# Mutating an antibody Fv against a bacterial YCII-related domain-containing protein

Target sequence: MFIIDLKYIVPLEQLDEHMAAHVKYLDKYYKADVFIMSGRKVPRTGGIILAQADSKEILEKIIADDPFHQHKLAKFTITEFIASQSHPDLKGLIR

Starting Fv, with heavy (HC) and light (LC) chains each numbered sequentially: VH: QVQLVQSGAEVKKPGSSVKVSCKASGYNIFDDFIHWVRQAPGQGLEWIGWILPEHGLIEYNEKFKGKATITADESTNTAYMELSSLRSEDTAVYYCAREDEETWLDYWGQGTLVTVSS VL: DIQMTQSPSTLSASVGDRVTITCRSSQSFTLSNGYNNLEWYQQKPGKAPKLLIYKVSNLQSGVPARFSGSGSGTEFTLTISSLQPDDFATYYCFQASRRGKTFGQGTKVEVK

Predicted complex (target, then binder):
């Protein structure tokens, strides 16, 4: 399991110009069962993506497809963790 | 123009294997999901799995894990599905189908009949 | 996996009839943003399925306006407002979620 932390490094107007493409990118990797949950930070300084992948290397290639990465709009940090516990309602979402 | 052209019908004996091909034209299969679906004679549709060749990502229906192997070849723009240890219950038409941004199965190959006779 | 049950299994109808097909899921697959990945397909004998409706109610390009989809939660419908000769076929619903990618068993619409 992975946490992808996005820290925005440009004004929000530039992020918003690429937001539609970013949402389509997220939808692709939700369909691929890589992304589990995502959202904006409060305050809106970035975003968080909860992900599952076979390796960090695969996930890094997937991150490189993000329009926010391609246009250098955010800094990406990956934290790997072992999902040792979860709410019972999330059991079908975790591999 | 998007087109998925599948390999021809096959007749196989029980215990053998078969590899069905799905050649794409009008787009690059490495950018999008290719799904496999089967339909036994007179029966409904059953999802087998998908591949996203770009990153080697694959999902199988649990029923077909160990039975089906899905692959793709970028150089020939072709997806493949191999079925192992064939039984008479594996007799079906096998389809490949493309997924796009808004839909799951928007364009289908013509189907490949695999007949397993004892 | 989520099971999809269609009703009726077979429907006899005449040209001009209003046709309604129901698809029911064993559990909800509504996403947190409120939409469902539910699709409807038409299949004629010896042919591949054809996409009619995606995301419950969106009409695929080139599909006649007499087709419509609706529903939420665990119950979804495909409606043909005035059946045409070309509409005699088998119809399938399909859901895609982390709890499977599953078709309904099909509904055959045949000449009365």
């Amino acid at each position: 399991m992975f946490i992808i932390d996005l820290k925005y490094i440009v004004p929000l107007e530039q992020l918003d110009e690429h937001m539609a493409a970013h949402v389509k990118y997220l939808d692709k990797y939700y369909k691929a069962d890589v992304f589990i949950m995502s959202g904006r930070k409060v305050p809106r300084t970035g975003g968080i993506i909860l992900a599952q992948a076979d390796s960090k290397e695969i996930l890094e290639k997937i991150i490189a497809d993000d329009p926010f990465h391609q246009h250098k709009l955010a800094k990406f940090t990956i934290t790997e963790f072992i999902a040792s516990q979860s709410h019972p309602d999330l059991k079908g979402l975790i591999r | 123009q998007v087109q998925l052209v599948q390999s021809g019908a096959e007749v196989k004996k029980p215990g053998s294997s078969v590899k069905v091909s799905c050649k794409a034209s009008g787009y690059n299969i490495f950018d999008d999901f290719i799904h496999w679906v089967r339909q036994a004679p007179g029966q409904g549709l059953e999802w087998i799995g998908w591949i996203l060749p770009e990153h080697g990502l694959i999902e199988y229906n649990e029923k077909f894990k160990g039975k089906a192997t899905i692959t793709a070849d970028e150089s020939t723009n072709t997806a493949y599905m191999e079925l192992s240890s064939l039984r008479s219950e594996d007799t079906a038409v096998y389809y490949c189908a493309r997924e796009d941004e808004e839909t799951w199965l928007d364009y289908w190959g013509q189907g490949t009949l695999v007949t397993v006779s004892s | 996996d989520i099971q999809m049950t269609q009703s009726p299994s077979t429907l006899s109808a005449s040209v001009g009839d209003r046709v309604t097909i129901t698809c029911r899921s064993s559990q909800s697959f509504t996403l947190s943003n409120g939409y469902n990945n539910l699709e409807w397909y038409q299949q004629k004998p010896g042919k591949a399925p054809k996409l009619l409706i995606y995301k419950v109610s969106n009409l695929q390009s080139g599909v006649p306006a007499r087709f419509s989809g609706s529903g939420s939660g665990t119950e979804f419908t495909l409606t043909i407002s005035s059946l045409q000769p070309d509409d005699f076929a088998t119809y399938y619903c399909f859901q895609a979620s982390r709890r499977g990618k599953t078709f309904g068993q099909g509904t055959k619409v045949e000449v009365k």

All structures and binding outcomes here are computed predictions, untested by experiment.

## 1. HC Glu54Lys and LC Asn33Arg

HC Glu54, in CDR-H2, formed a salt bridge with target Lys28 but lay near the like-charged target Asp65. LC Asn33, in CDR-L1, had no steady contact. Together, the mutations were expected to enhance affinity, and this mutant became the parent sequence. HC Lys54 paired with target Asp65, while LC Arg33 grazed target Val23 and Asp27. Turning a repulsion into an attraction may have helped, though the pair left the credit uncertain.

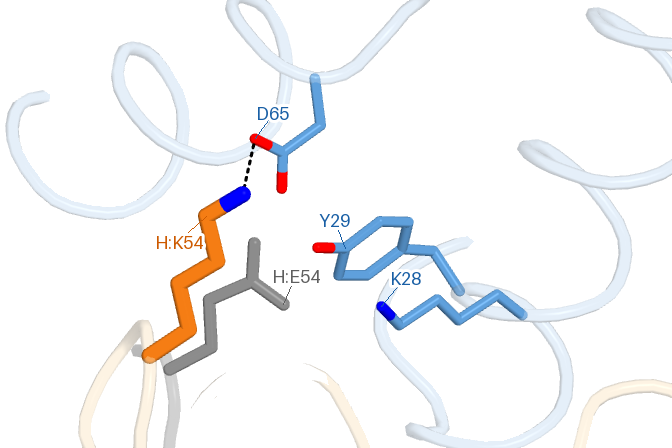
HC Glu54Lys, with the old side chain gray, the new one orange, and target Lys28, Tyr29 and Asp65 blue. Here and below, any dashes link polar atoms that lie close in one sampled model; the text follows the consensus of the predictions, so the two can differ.

## 2. HC His55Tyr and LC Arg98Ile

HC His55, in CDR-H2, hydrogen-bonded to target Tyr29 and Asp65 and packed against Tyr29, Lys61 and Ile62. LC Arg98, in CDR-L3, rested on target Leu93. By the model, this mutant was less likely to bind, so the parent sequence stayed. HC Tyr55 kept the packing and bonded to target Asp65 and the Lys61 backbone, while LC Ile98 still met Leu93. Removing the arginine's charge may have hurt, since HC Glu59 now lay near the acidic target Asp33.

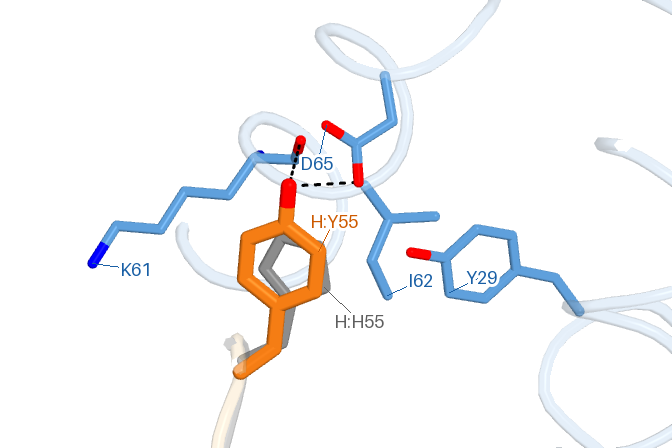
HC His55Tyr with target Tyr29, Lys61, Ile62 and Asp65.

## 3. HC His55Asn and LC Arg98Phe

The same two residues were replaced: the HC histidine lying against two target helices and the LC arginine on target Leu93. These mutations were expected to reduce affinity and were dropped. HC Asn55 retained target Tyr29 and Ile62 but lost Lys61 and Asp65. LC Phe98 packed on target Leu93, and target Asp33 gained a salt bridge to LC Lys101 but again had HC Glu59 nearby. Both mutants lacked LC Arg98, suggesting a shared cause without isolating it.

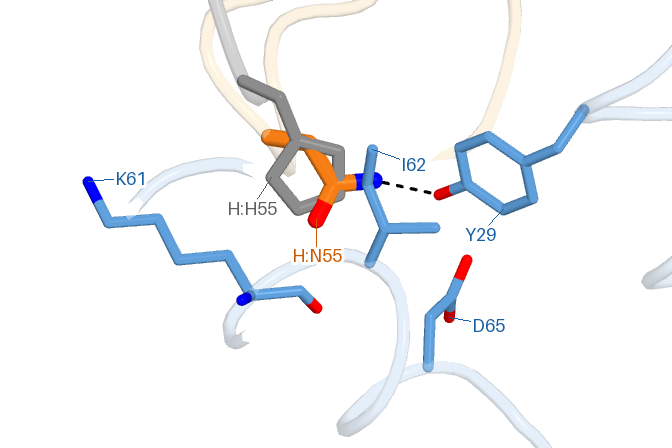
HC His55Asn beside target Tyr29, Lys61, Ile62 and Asp65.

## 4. HC Asp31Ser and HC Leu57Tyr

HC Asp31, in CDR-H1, made a backbone hydrogen bond with target Lys28. HC Leu57, in CDR-H2, brushed target Tyr29, Ala32, Val34, Ile58 and Ile62. The model made this mutant far less likely to bind, and it was set aside. No reliable bound arrangement emerged, so contacts could not explain the result. Tyrosine may have crowded a largely hydrophobic niche, or the lost negative charge may have mattered beside the target's lysines.

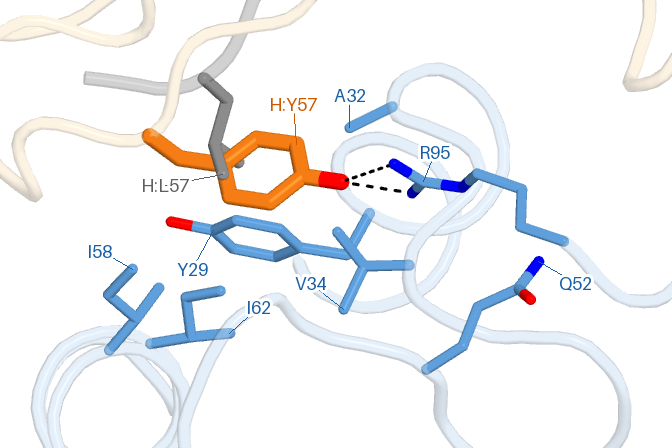
HC Leu57Tyr with target residues including Tyr29, Ala32, Val34, Ile58 and Ile62.

## 5. HC Ile34Thr, HC His55Val and HC Glu99Gly

HC Ile34, in CDR-H1, had no lasting target contact, while HC His55 both packed and hydrogen-bonded around target Tyr29. HC Glu99, in CDR-H3, packed against target Lys31 and formed a salt bridge with it. The trio was expected to enhance affinity and was carried forward.

HC Val55 packed on target Tyr29, Lys61 and Ile62 without hydrogen bonds, HC Gly99 only skimmed Lys31, and HC Thr34 still made no steady contact. LC Arg98 gained a bond to the target Gly92 backbone, while HC Glu101 lost its salt bridge to target Lys24. Compact nonpolar packing apparently sufficed at HC 55, but no single mutation could be credited.

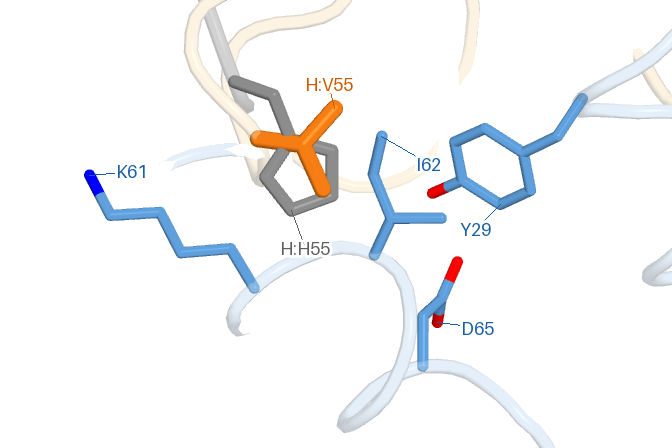
HC His55Val with target Tyr29, Lys61, Ile62 and Asp65.

## 6. HC Phe33Trp and HC Trp50Leu

HC Phe33, in CDR-H1, lay against target Lys28, Lys31 and Ala32, and HC Trp50, in CDR-H2, also covered Ala32. A large reduction in affinity was expected, and neither mutation was kept. HC Trp33 held only target Lys28, and HC Leu50 lost steady contact. The original rings probably fitted closely around the small alanine, and new packing between HC Leu57 and target Val34 did not compensate.

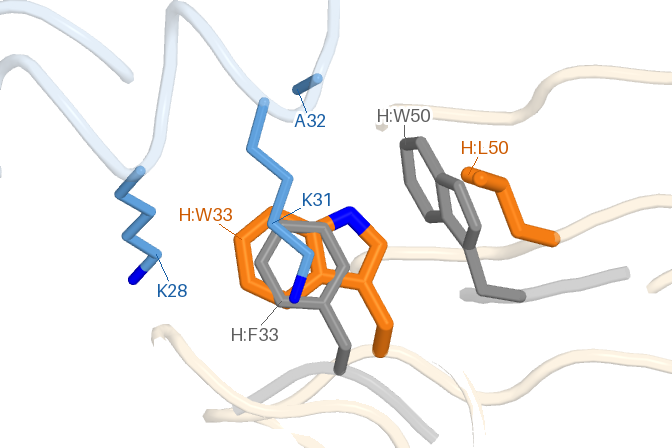
HC Phe33Trp and Trp50Leu with target Lys28, Lys31 and Ala32.

## 7. HC Phe33Pro and HC Leu52Phe

HC Phe33 covered the target helix at Lys28, Lys31 and Ala32, while HC Leu52, in CDR-H2, packed on Lys28 and Tyr29. This mutant was much less likely to bind, by the model, leaving the parent sequence unchanged. HC Pro33 made no steady contact, whereas HC Phe52 kept the leucine's partners. Losing the ring at HC 33 was a plausible cause, but extra bulk at HC 52 could also have hurt.

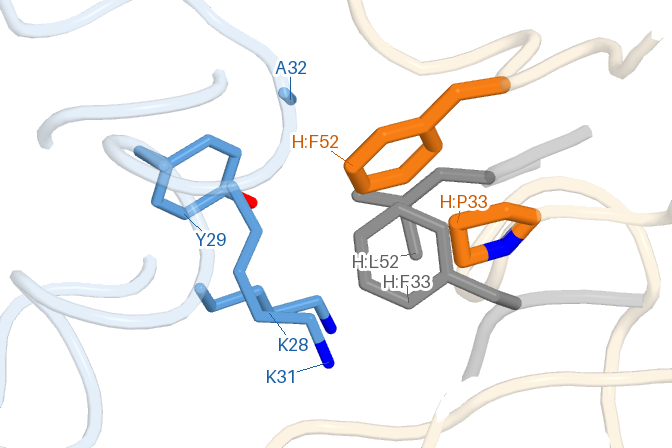
HC Leu52Phe and Phe33Pro near target Lys28, Tyr29, Lys31 and Ala32.

## 8. HC Phe33Trp and LC Arg33Phe

HC Phe33 still lay on the helix around target Lys31, and LC Arg33 by now formed a salt bridge with target Asp27. Replacing both was expected to reduce affinity, so the parent sequence was retained. HC Trp33 kept the phenylalanine's contacts, but LC Phe33 exchanged the salt bridge for packing on target Tyr30. HC Leu52 also lost target Tyr29, and HC Glu101 lost Lys24. The missing charge, a displacement by the larger tryptophan, or both may have been responsible.

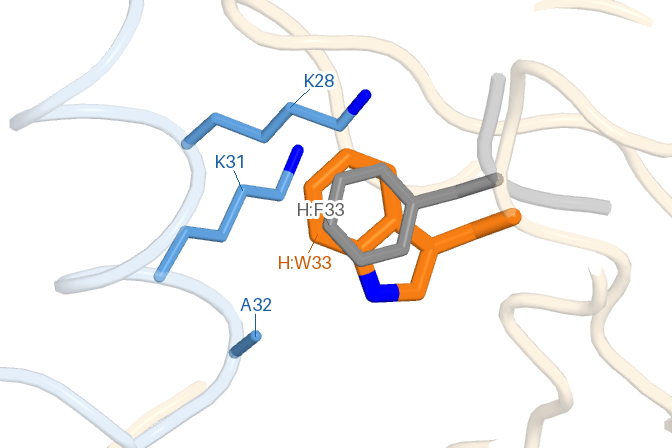
HC Phe33Trp against target Lys28, Lys31 and Ala32.

## 9. HC Leu52Tyr

HC Leu52, which rested on target Lys28 and Tyr29, was changed alone. The model judged the mutant less likely to bind, and leucine stayed. HC Tyr52 preserved both contacts and added a hydrogen bond to target Lys28, so the contacts did not account for the decline. A rigid ring may have fitted this spot less well than a smaller aliphatic side chain.

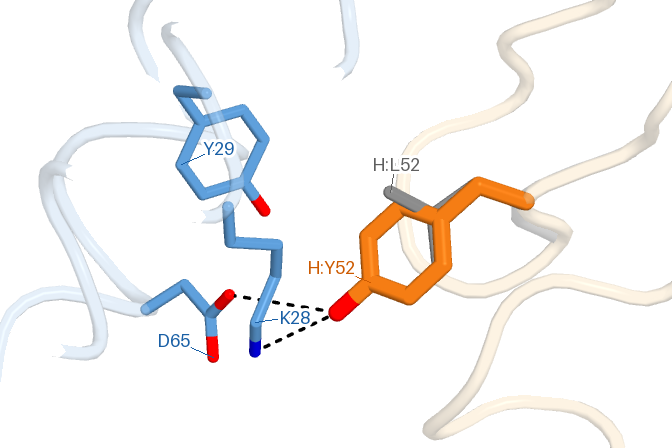
HC Leu52Tyr with target Lys28, Tyr29 and Asp65.

## 10. HC Asp100Gly and HC Glu101Phe

In CDR-H3, HC Asp100 made a backbone hydrogen bond with target Lys31, and HC Glu101 packed on Lys24 and Lys28. These mutations were expected to enhance affinity and entered the parent sequence.

HC Gly100 kept the backbone bond, which needed no side chain. HC Phe101 spread over target Val23, Lys24 and Asp27, and HC Glu102 gained a backbone bond with Asp27, although LC Arg33 lost its salt bridge there. The ring probably suited the valine and the lysine's hydrocarbon stem, while glycine may have let the loop adjust. Their contributions were not separated.

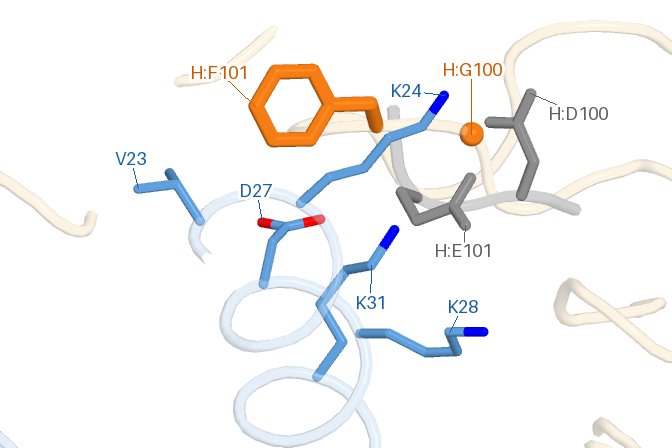
HC Glu101Phe and Asp100Gly with target Val23, Lys24, Asp27, Lys28 and Lys31.

## 11. HC Leu52Phe

HC Leu52 still packed on target Lys28 and Tyr29 in the updated parent sequence. Phenylalanine alone was expected to reduce affinity sharply and was discarded. It touched the same residues, but HC Asp31 lost its backbone bond with target Lys28, and HC Phe101 lost Val23 and Asp27. HC Lys54 also came near the like-charged target Lys28, though LC Arg33 regained its salt bridge. The ring likely shifted the surrounding interface, consistent with tyrosine's poor showing here.

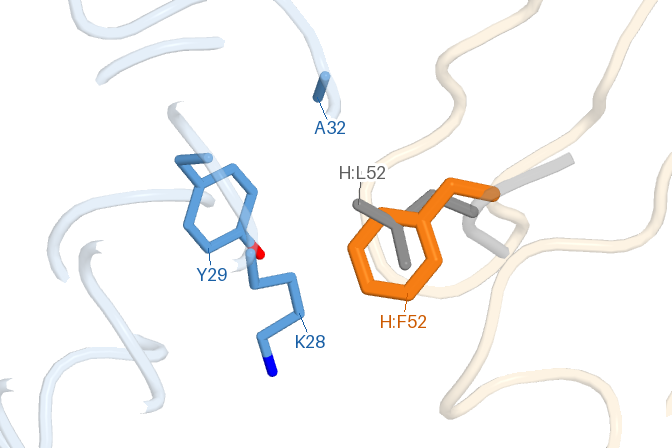
HC Leu52Phe beside target Lys28, Tyr29 and Ala32.

## 12. HC Lys54Glu

HC Lys54 packed against target Asp65 and formed a salt bridge with it. Restoring the starting glutamate made binding less likely, by the model, so lysine remained. HC Glu54 paired with target Lys28 but again sat near Asp65. This isolated reversal supported the inference that complementing target Asp65 mattered more than pairing with Lys28.

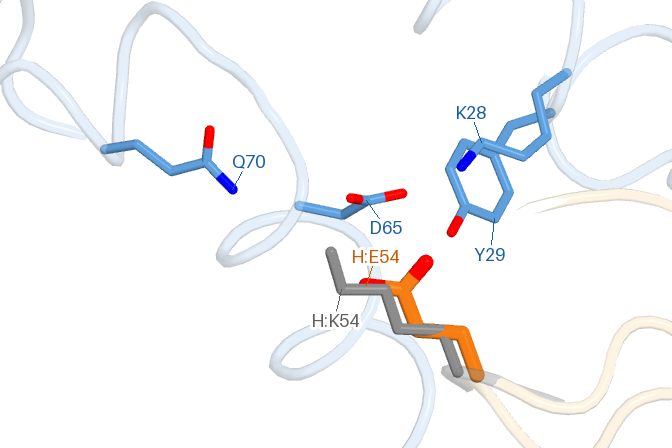
HC Lys54Glu with target Lys28, Tyr29, Asp65 and Gln70.

## 13. LC Leu31Asp

LC Leu31, in CDR-L1, made only glancing contact with target Asp89. Aspartate was expected to enhance affinity, and the mutant became the parent sequence. LC Asp31 itself merely brushed target Leu93. However, LC Ser32 now bonded to the target Ile36 backbone and packed on Leu93, while LC Arg33 recovered its salt bridge with Asp27. The benefit was probably indirect, arising from a repositioned loop.

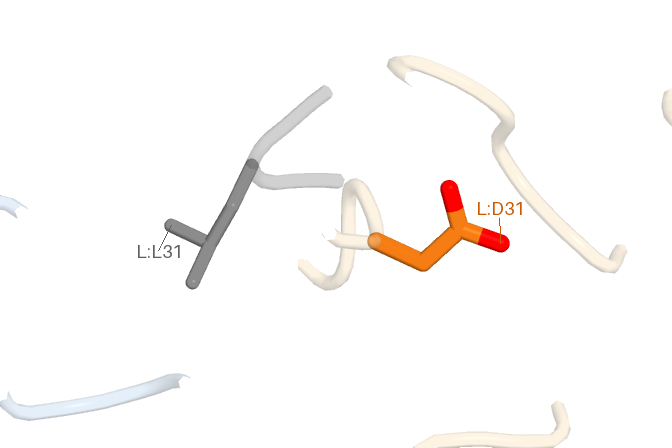
LC Leu31Asp, with the old binder overlaid on the new pose and no target residue near enough to draw.

## 14. LC Asp31Tyr and LC Ser32Trp

LC Asp31 lightly touched target Leu93, and LC Ser32 contacted both Leu93 and the Ile36 backbone. With two aromatics in their place, the mutant was less likely to bind in the model and was not kept. LC Tyr31 hydrogen-bonded to target Asp27 and packed on Asp27 and Tyr30, while LC Trp32 covered Leu26, Asp27 and Tyr30. LC Arg33 lost its hold on target Asp27 and Tyr30. The rings seemed to displace the arginine while giving up the serine's contacts.

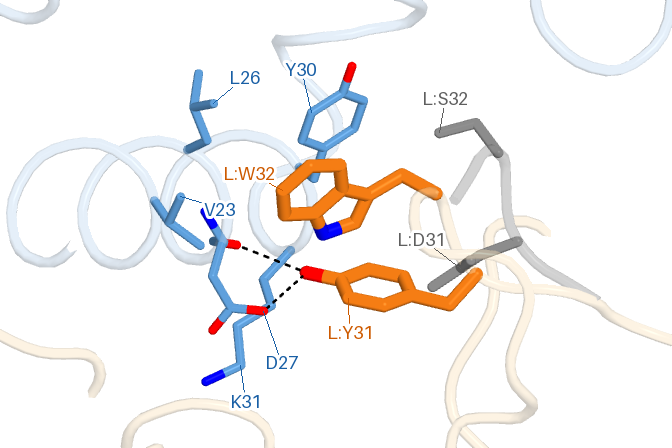
LC Ser32Trp and Asp31Tyr near target Leu26, Asp27 and Tyr30, with the old binder overlaid on the new pose.

## 15. LC Arg33His

LC Arg33 formed a salt bridge with target Asp27 and packed on Tyr30. Histidine was expected to reduce affinity, so arginine was retained. LC His33 kept target Tyr30 but lost the salt bridge, and LC Ser32 lost Ile36 and Leu93. Shorter and mostly neutral, histidine probably could not anchor the loop as arginine did.

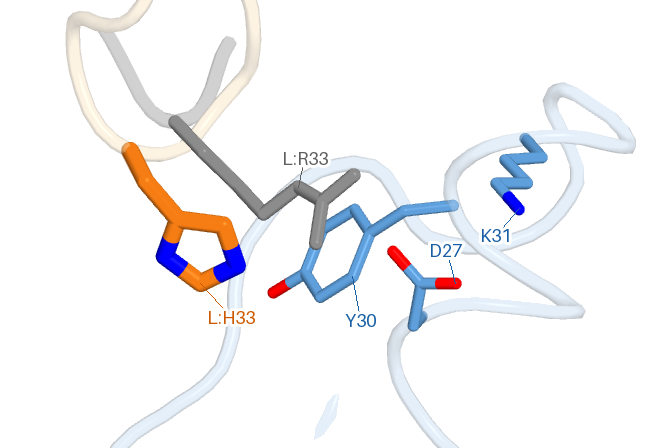
LC Arg33His with target Asp27, Tyr30 and Lys31.

## The final sequence and the target's preferences

Mutant 13 was the best overall, with a confidently modelled interface and far greater predicted likelihood of binding than the start. It carried HC Ile34Thr, Glu54Lys, His55Val, Glu99Gly, Asp100Gly and Glu101Phe, plus LC Leu31Asp and Asn33Arg.

Final sequence: VH: QVQLVQSGAEVKKPGSSVKVSCKASGYNIFDDFTHWVRQAPGQGLEWIGWILPKVGLIEYNEKFKGKATITADESTNTAYMELSSLRSEDTAVYYCARGGFETWLDYWGQGTLVTVSS VL: DIQMTQSPSTLSASVGDRVTITCRSSQSFTDSRGYNNLEWYQQKPGKAPKLLIYKVSNLQSGVPARFSGSGSGTEFTLTISSLQPDDFATYYCFQASRRGKTFGQGTKVEVK

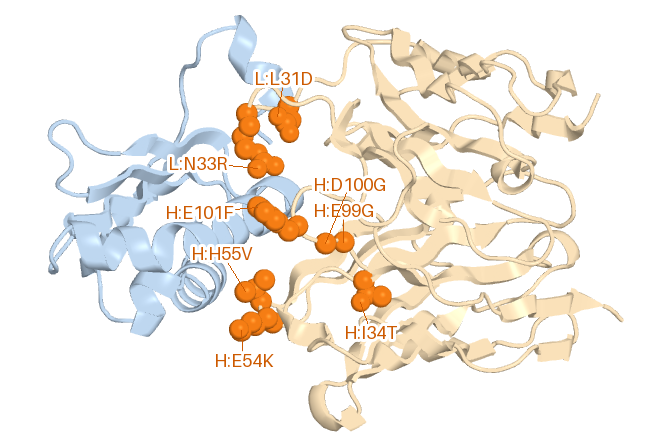
The final complex, with the target pale blue, the binder pale orange and side chains differing from the start shown as orange spheres.

The predictions favored closely fitted packing along the target helix from Val23 to Ala32, supplied by HC Phe33, Trp50, Leu52, Phe101 and Trp104. CDR-H3 added backbone hydrogen bonds with target Lys31 and Asp27. The aliphatic HC Val55 and Leu57 covered the second helix around target Ile58, Lys61 and Ile62.

They also favored positive side chains facing the target's aspartates: HC Lys54 at Asp65, LC Arg33 at Asp27, and LC Arg98 at Asp33, where the arginine additionally bonded to the target backbone from Gly92 to Ile94. LC Asp31 and the small, polar Ser32 suited the region near target Leu93.

The clearest choices to avoid were aromatics at HC 52, glutamate at HC 54 and histidine at LC 33. Replacing HC Phe33, Trp50 or LC Arg98, or putting rings at HC 57 or LC 31 and 32, also fared poorly, though only in combined mutants. Added bulk and extra contacts were not enough, and the predictions favored side chains that left their neighbors' interactions intact.